# Recognition of a ribbon-helix-helix protein by a nanobody

The surface covered by this nanobody was largely helical, bordered by loop and strand residues, and mixed nonpolar side chains with charges of both signs. It belonged to the target, a 56B-like ribbon-helix-helix domain-containing protein from Nostocaceae. None of the binders was made or assayed, and structures and outcomes alike were computed.

Target sequence: MTVANNEITEFTVVKGTIPKSLKIQFKVFCVKKNLEMSEVLETLIKQWIQTGATIPQLSSHLVQDELEEIKGYIPKNLKYQFKVLCKQKQVTMRSVLYALITKLMEKDSFRE

Starting nanobody sequence: EVQLVESGGGVVQPGRSLRLSCAASGFPIEYRYMHWVRQAPGKGLEWIGNIYFLGVKDYNPSLKSLVTISRDDSTNTLYLQMNSLRAEDTAIYYCAKSSPGGGTGSNIDLLPYWGKGTLVTVSS

Folding the sequences together gives this model.
């Protein structure tokens, strides 16, 4: 039975560190689209895993803002997969999240 | 107002394929978890899978090889492709929508918005 969700799906925290301006941009995006931030973070991680977990290119943009923590709650199994893949690829979960959020916000800006 | 209208059901021979549609209105399906669920005669609800933002999909592992979920954001329509249909796939098929923050997985007992369903009968 694939009832992964009745009352036993466990969630855990995942954290990123991103520039303050990017965090504001991301929060505004979530509000505009009526998206929950934790669900977007979960989706970005799932997409990264499903598309081959390629090492994200780091942004060449100059970062002038103070770095701030962003957090979300994701299924425990997903965080474990994310952590294992990050370890295998010799990157941190924080750096991947930063890159994924950056890529999402760049894509959203381009579509406007 | 959220409305979900399933279509494409009917009688189909075993081994054939069928594509179901769910026309959604009142919200953009691109930014919500959209689910397919079925109920065979005399049985409980069985989650088939979902699709979410960025096209990320999850499936019931027991059905994963038989179904494909897709959507067309421009027409606000959700699809279920079913292949190699069997008599046991006879069921009412529903599309369902989660609230923001309420439906990241297969927790179908908590889905607040459902269509009326479309009947698929697999019969020789």
């Amino acid at each position: 039975m694939t009832v992964a969700n009745n009352e036993i799906t466990e969630f855990t925290v995942v954290k990123g560190t991103i520039p303050k301006s990017l965090k504001i941009q991301f929060k505004v995006f979530c509000v505009k689209k009526n998206l929950e931030m934790s669900e977007v973070l979960e989706t970005l991680i799932k997409q990264w895993i499903q598309t081959g977990a390629t090492i994200p290119q780091l942004s060449s943009h100059l970062v002038q803002d103070e770095l701030e923590e962003i957090k979300g709650y994701i299924p425990k199994n997903l965080k474990y997969q994310f952590k294992v893949l990050c370890k295998q690829k010799q990157v941190t979960m924080r750096s991947v999240l930063y890159a994924l959020i950056t890529k999402l916000m760049e894509k959203d800006s381009f579509r406007e | 107002e959220v409305q979900l209208v399933e279509s494409g059901g009917g009688v189909v021979q075993p081994g054939r394929s069928l594509r179901l549609s769910c026309a959604a209105s009142g919200f953009p399906i691109e930014y919500r978890y959209m689910h397919w669920v079925r109920q065979a005669p005399g049985k409980g609800l069985e989650w088939i899978g979902n699709i979410y933002f960025l096209g990320v999909k999850d499936y019931n592992p027991s059905l994963k090889s038989l179904v494909t979920i897709s959507r067309d954001d421009s027409t606000n329509t959700l699809y279920l492709q079913m292949n190699s249909l069997r008599a046991e796939d006879t069921a009412i098929y529903y599309c369902a929508k989660s609230s923001p923050g309420g439906g990241t997985g297969s927790n179908i007992d908590l889905l607040p918005y459902w269509g009326k369903g479309t009947l698929v009968t697999v019969s020789s």

Each variant was built on and compared with the best design so far, called the parent. Residues are numbered sequentially along each chain, without an antibody scheme.

(1) The predicted affinity conferred by V56L trailed that of the parent. In the binder's CDR2, Val56 had rested against Thr43, Lys46 and Gln47 on a target helix. With leucine, the complex could not be modelled reliably, so the new contacts were unknown. The longer side chain may have fitted poorly where a compact one lay close to the helix. Valine was retained.

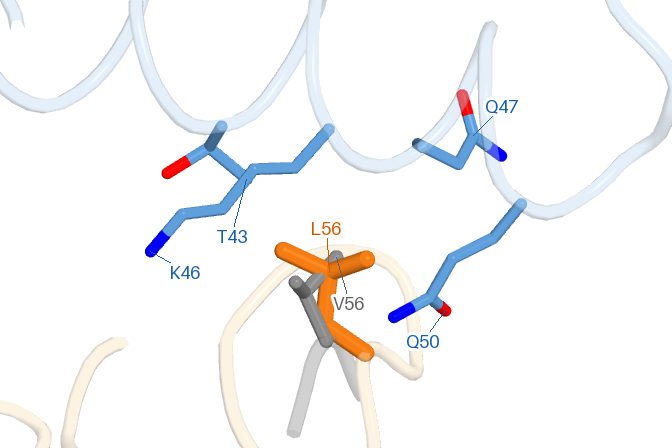
The V56L site, with the old side chain in gray, the new one in orange, and target Thr43, Lys46, Gln47 and Gln50 in blue. Dashes in these pictures mark polar contacts in a single prediction; a bond that most other predictions lack is treated as absent in the text.

(2) E30G/R32D seemed to diminish predicted affinity greatly. In CDR1, Glu30 had formed a salt bridge with target Arg111, while Arg32 had lain against target Asn34 and hydrogen-bonded to its backbone. The variant, which removed one charge and reversed the other, gave no dependable binding geometry. The loss could not be apportioned between the substitutions, and neither was kept.

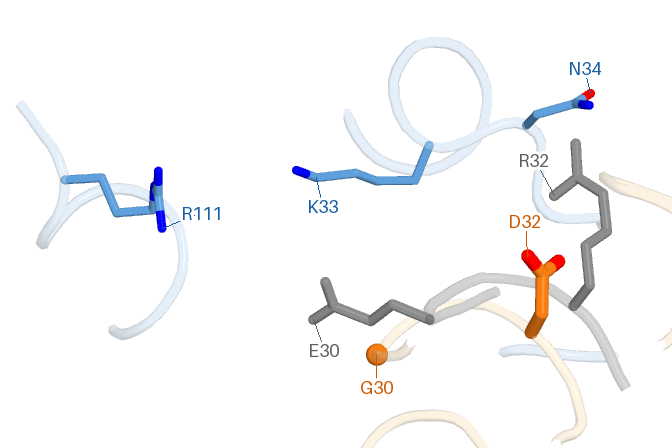
The E30G/R32D sites with target Lys33, Asn34 and Arg111.

(3) The G103R variant was predicted to bind the target more avidly than the parent. Gly103 in CDR3 had only grazed target Glu39. Arginine packed against target Phe11, Ser38 and Glu39, formed a salt bridge with Glu42 and hydrogen-bonded to the backbone of Tyr73. The backbone of binder Gly102 also gained a hydrogen bond to Glu39. A long side chain with a cationic tip apparently suited this acidic patch, and the variant became the parent.

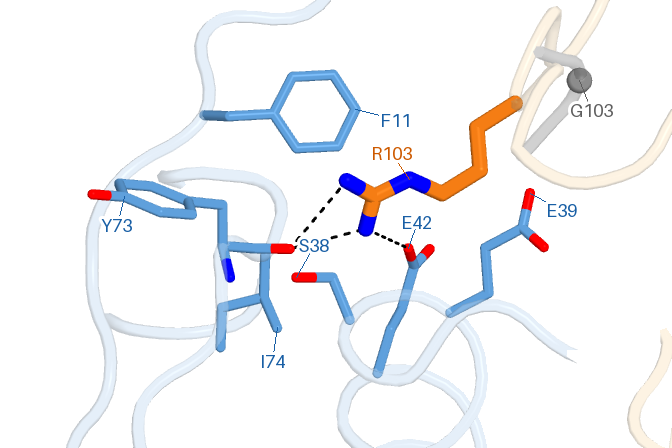
The G103R site with target Phe11, Ser38, Glu39, Glu42 and Tyr73.

(4) Swapped into the parent, E30W/N107H severely impaired modelled binding. Binder Glu30, now only marginally in contact with target Arg111, gave way to a tryptophan that packed against it. In CDR3, Asn107 had brushed target Asn5 and Asn6, whereas histidine found no lasting partner. Binder Tyr31, Arg32 and Phe53 all gained contacts, so the contact changes did not explain the decline. Both substitutions were dropped.

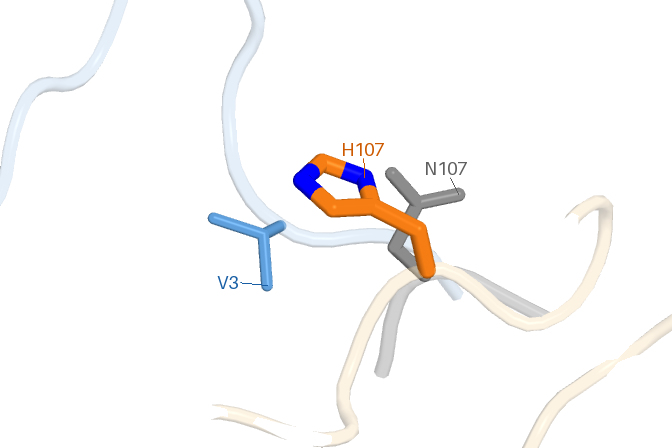
The N107H site near target Val3, with the old binder superimposed on the new pose.

(5) The next substitution was G102V, which left predicted binding essentially unchanged. The backbone hydrogen bond from binder Gly102 to target Glu39 was replaced by a glancing contact, and binder Phe53 ceased to pack against target Leu35. These losses were apparently inexpensive or offset in some way. The parent kept its glycine.

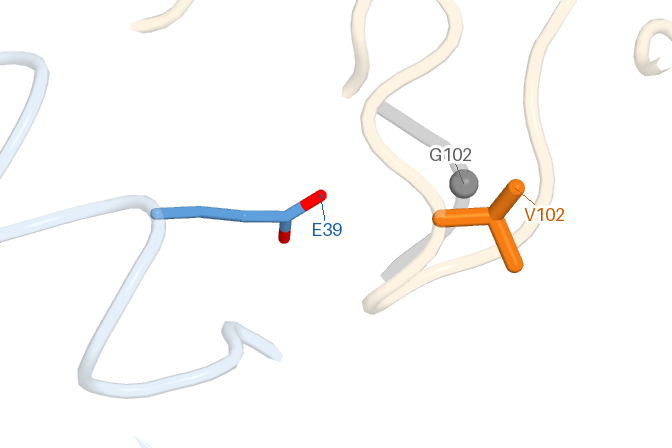
The G102V site with target Glu39.

(6) The computed affinity conferred by G101A roughly equalled that of the parent. Gly101 in CDR3 had also hydrogen-bonded to target Glu39 through its backbone, and alanine merely skimmed that residue. Binder Arg32 lost its packing against target Asn34 as well. With the preceding variant, this suggested that neither backbone bond to Glu39 was individually essential. The substitution was not adopted.

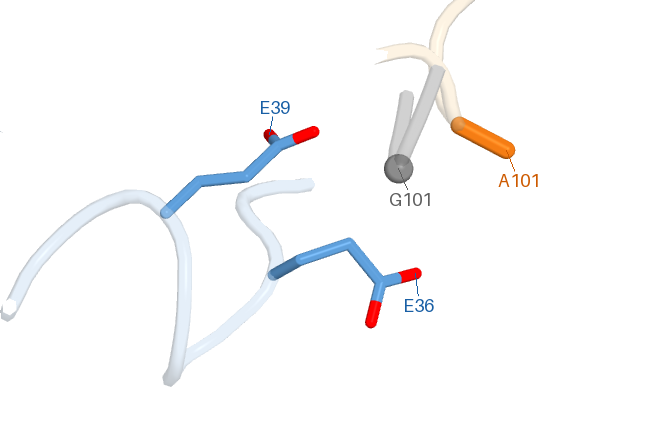
The G101A site with target Glu36 and Glu39.

(7) R103Y appeared to weaken the predicted affinity. Tyrosine made only slight contact with target Lys46, giving up the arginine's packing, its salt bridge to Glu42 and its hydrogen bond to Tyr73. Binder Phe53 gained contact with target Thr43, but binder Asp58 lost its salt bridge to Lys46 and Arg32 its packing against Asn34. A neutral ring was presumably a poor replacement for a flexible cation beside two glutamates. Arginine stayed.

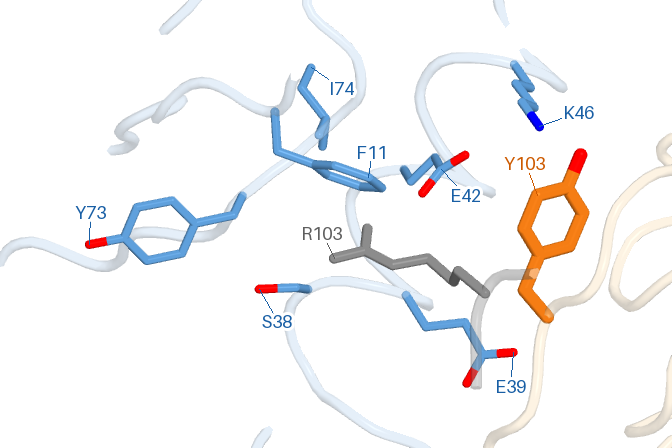
The R103Y site with target Phe11, Glu39, Glu42, Lys46 and Tyr73.

(8) The E30L variant was expected to bind far less avidly than the parent. Binder Glu30 had only just reached target Arg111, and leucine held no stable contact. Elsewhere in the binder, Phe53 and Arg103 gained contacts and Arg32 lost its packing, changes that hardly accounted for so large an effect. Because every variant lacking Glu30 fared badly, its charge may have mattered even without a close ion pair. The parent was unchanged.

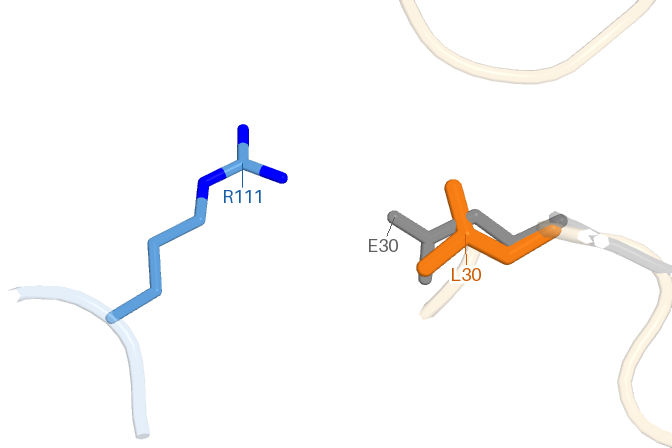
The E30L site with target Arg111.

(9) Introduced into the parent, Y52F boosted predicted binding. The CDR2 ring still lay against target Leu35, Glu39 and Thr43, but without its hydroxyl it no longer hydrogen-bonded to Glu39. Binder Arg32 exchanged its packing against target Asn34 for a salt bridge to Glu39, and binder Gly102 lost its bond to that glutamate. The ring seemed to be the useful part, and the hydroxyl may not have repaid the cost of shedding water. Phe52 was carried forward.

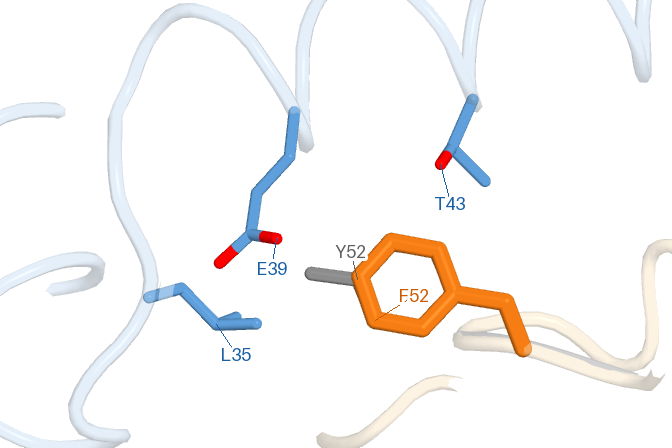
The Y52F site with target Leu35, Glu39 and Thr43.

(10) Then came F53Q, which badly hurt modelled binding. Phe53 in CDR2 had occupied a mostly nonpolar patch formed by target Phe29, Leu35, Thr43 and Leu104. No trustworthy complex emerged with glutamine. Its amide would probably have found few hydrogen-bonding partners there to compensate for burial. The substitution was discarded.

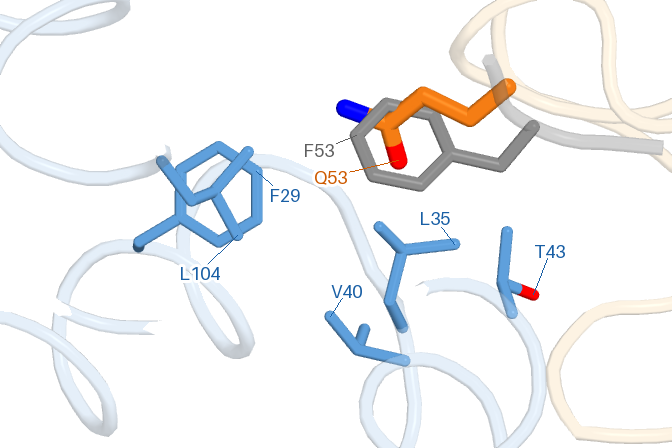
The F53Q site with target Phe29, Leu35, Val40, Thr43 and Leu104.

(11) The affinity predicted for P100T was about equal to that of the parent. Pro100 in CDR3 had lightly touched target Asn34, Glu36 and Glu39, while threonine packed against Asn34 and hydrogen-bonded to it. A new hydrogen bond often just replaces one made with water, which may be why the closer contact brought no clear benefit. Proline remained.

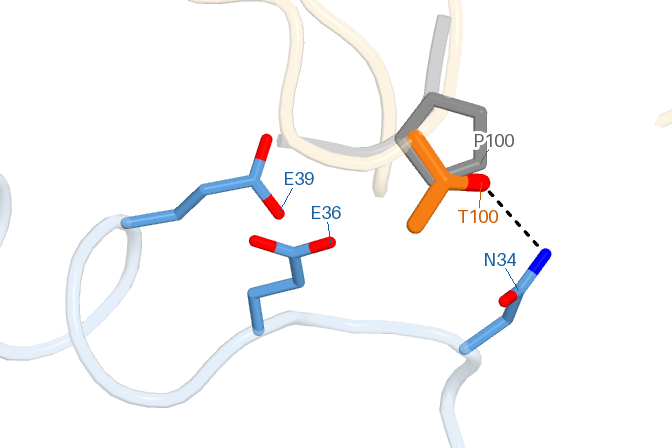
The P100T site with target Asn34, Glu36 and Glu39.

(12) F52Q/D109T seemed to lower the computed affinity. Binder Gln52 hydrogen-bonded to target Lys46 but abandoned the ring's packing against Leu35, Glu39 and Thr43, although binder Leu54 gained contact with target Leu44. Position 109 in CDR3 had no persistent target contact as either residue. Loss of the ring was a plausible cause, but the substitutions were not examined separately. Neither was retained.

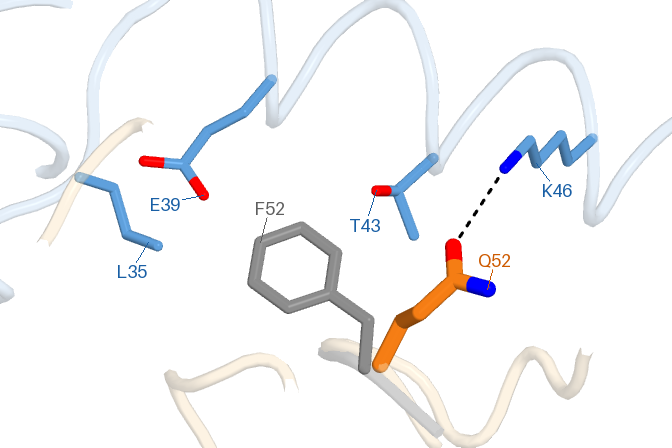
The F52Q site with target Leu35, Glu39, Thr43 and Lys46.

(13) The F52T variant was predicted to bind much less avidly than the parent. Of the ring's target partners, threonine kept only Thr43. Binder Tyr31 also lost target Leu35, and binder Phe53 exchanged target Leu104 for Val40. A new hydrogen bond from binder Tyr33 to Thr43 evidently did not compensate. Threonine was probably too small to cover the same surface and support the neighbouring packing, and Phe52 stayed.

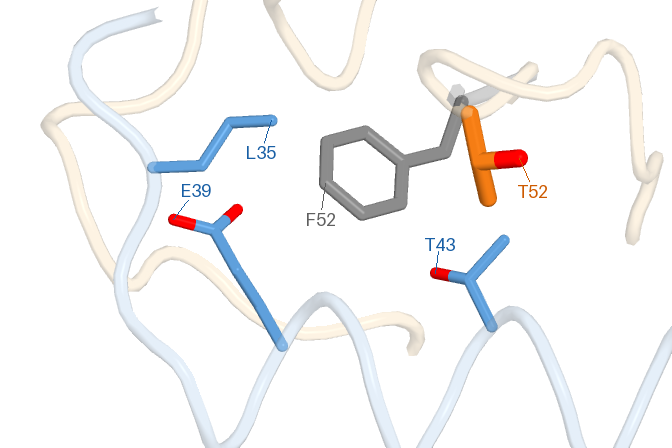
The F52T site with target Leu35, Glu39 and Thr43.

(14) Placed in the parent, L54Q/R103Y greatly impaired predicted binding. Leu54 in CDR2 had rested on target Thr43 and Gln47, and binder Arg103 had engaged the patch around target Glu42. The variant could not be positioned on the target with confidence. R103Y had already been unfavorable alone, and a polar residue at position 54 may have added to the damage, although the parents differed. Both were set aside.

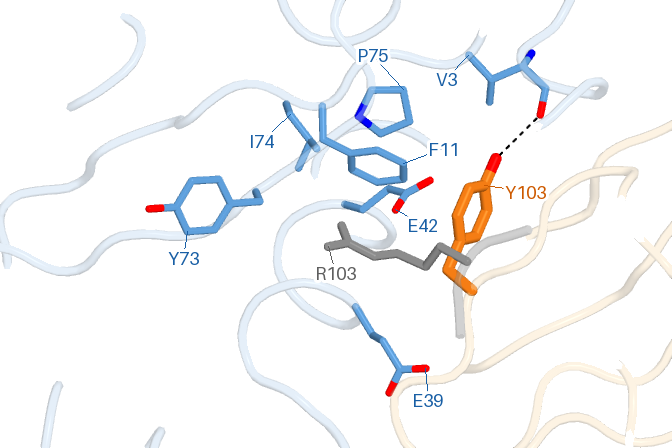
The R103Y site with target Phe11, Glu39, Glu42, Tyr73 and Pro75.

(15) The next pair was F53M/G102V, which helped predicted binding. Binder Met53 kept the ring's contacts with target Phe29, Leu35, Thr43 and Leu104 and added Val40. Binder position 102 remained at the fringe of target Glu39. Binder Arg32 traded its salt bridge with Glu39 for packing against target Asn34 and a hydrogen bond to the Lys33 backbone. Since G102V had been neutral in an earlier parent, a closer fit of the flexible methionine was plausible, but F53M was never assessed alone. Both were carried forward.

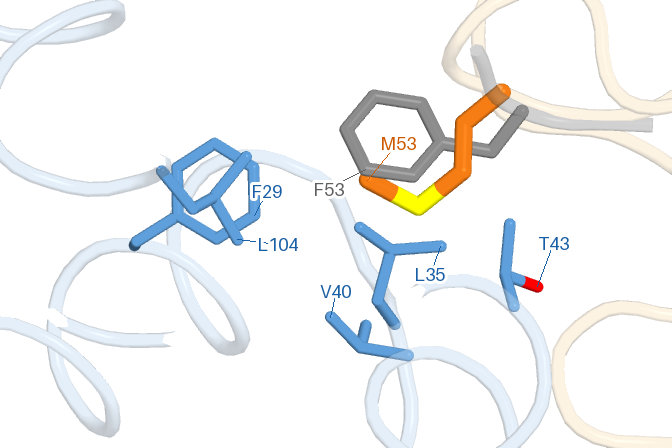
The F53M site with target Phe29, Leu35, Val40, Thr43 and Leu104.

(16) The modelled affinity conferred by M53T fell far below that of the parent. Methionine had spanned the target's nonpolar patch, whereas threonine scarcely reached Thr43. Binder Arg32 also lost its bond to target Lys33 and its packing against Asn34, while binder Arg103 gained a hydrogen bond to the backbone of target Ser38. Together with F53Q, this implied that position 53 needed both bulk and nonpolar character. Methionine was kept.

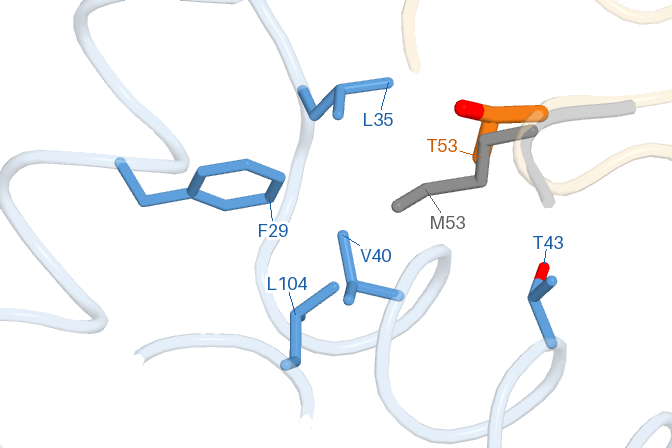
The M53T site with target Phe29, Leu35, Val40, Thr43 and Leu104.

The best design of the series was variant 15, which differed from the start by Y52F/F53M/G102V/G103R. It was predicted to bind far better than the starting nanobody, and its interface was modelled with confidence.

Final nanobody sequence: EVQLVESGGGVVQPGRSLRLSCAASGFPIEYRYMHWVRQAPGKGLEWIGNIFMLGVKDYNPSLKSLVTISRDDSTNTLYLQMNSLRAEDTAIYYCAKSSPGVRTGSNIDLLPYWGKGTLVTVSS

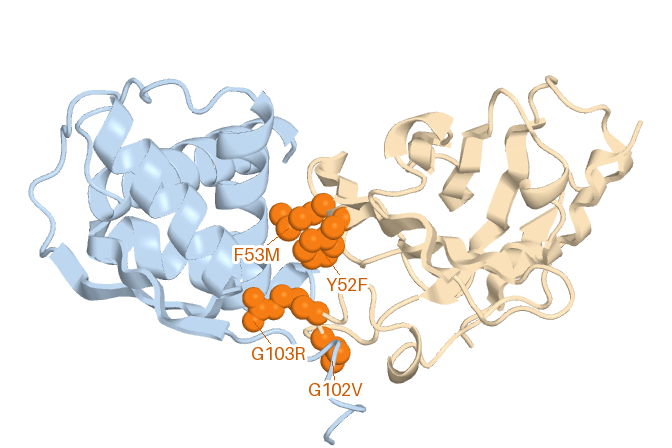
The whole final complex, with the target in pale blue, the binder in pale orange and the side chains that differ from the start as orange spheres.

The predictions favored a nonpolar centre in CDR2 with complementary charges around it. Binder position 52 did best with phenylalanine lying across target Leu35, Glu39 and Thr43. Position 53 called for a large hydrophobic side chain, methionine or phenylalanine, against target Phe29, Leu35 and Leu104. Beside these, binder Leu54 and Val56 covered the helix around target Gln47, with valine preferred to leucine at 56.

Around that centre, the favored design placed Arg103 against target Glu42 and Glu30 against target Arg111. It also retained Asp58 opposite target Lys46, and Tyr31 and Arg32 along target residues 33 to 35, although none of these three was varied alone. Binder positions 100 to 102 tolerated the modest substitutions tried. The predictions disfavored small or polar replacements for the hydrophobic residues at 52 and 53, tyrosine at 103 and loss of the acid at 30, and an added hydrogen bond was not in itself a sign of a better design.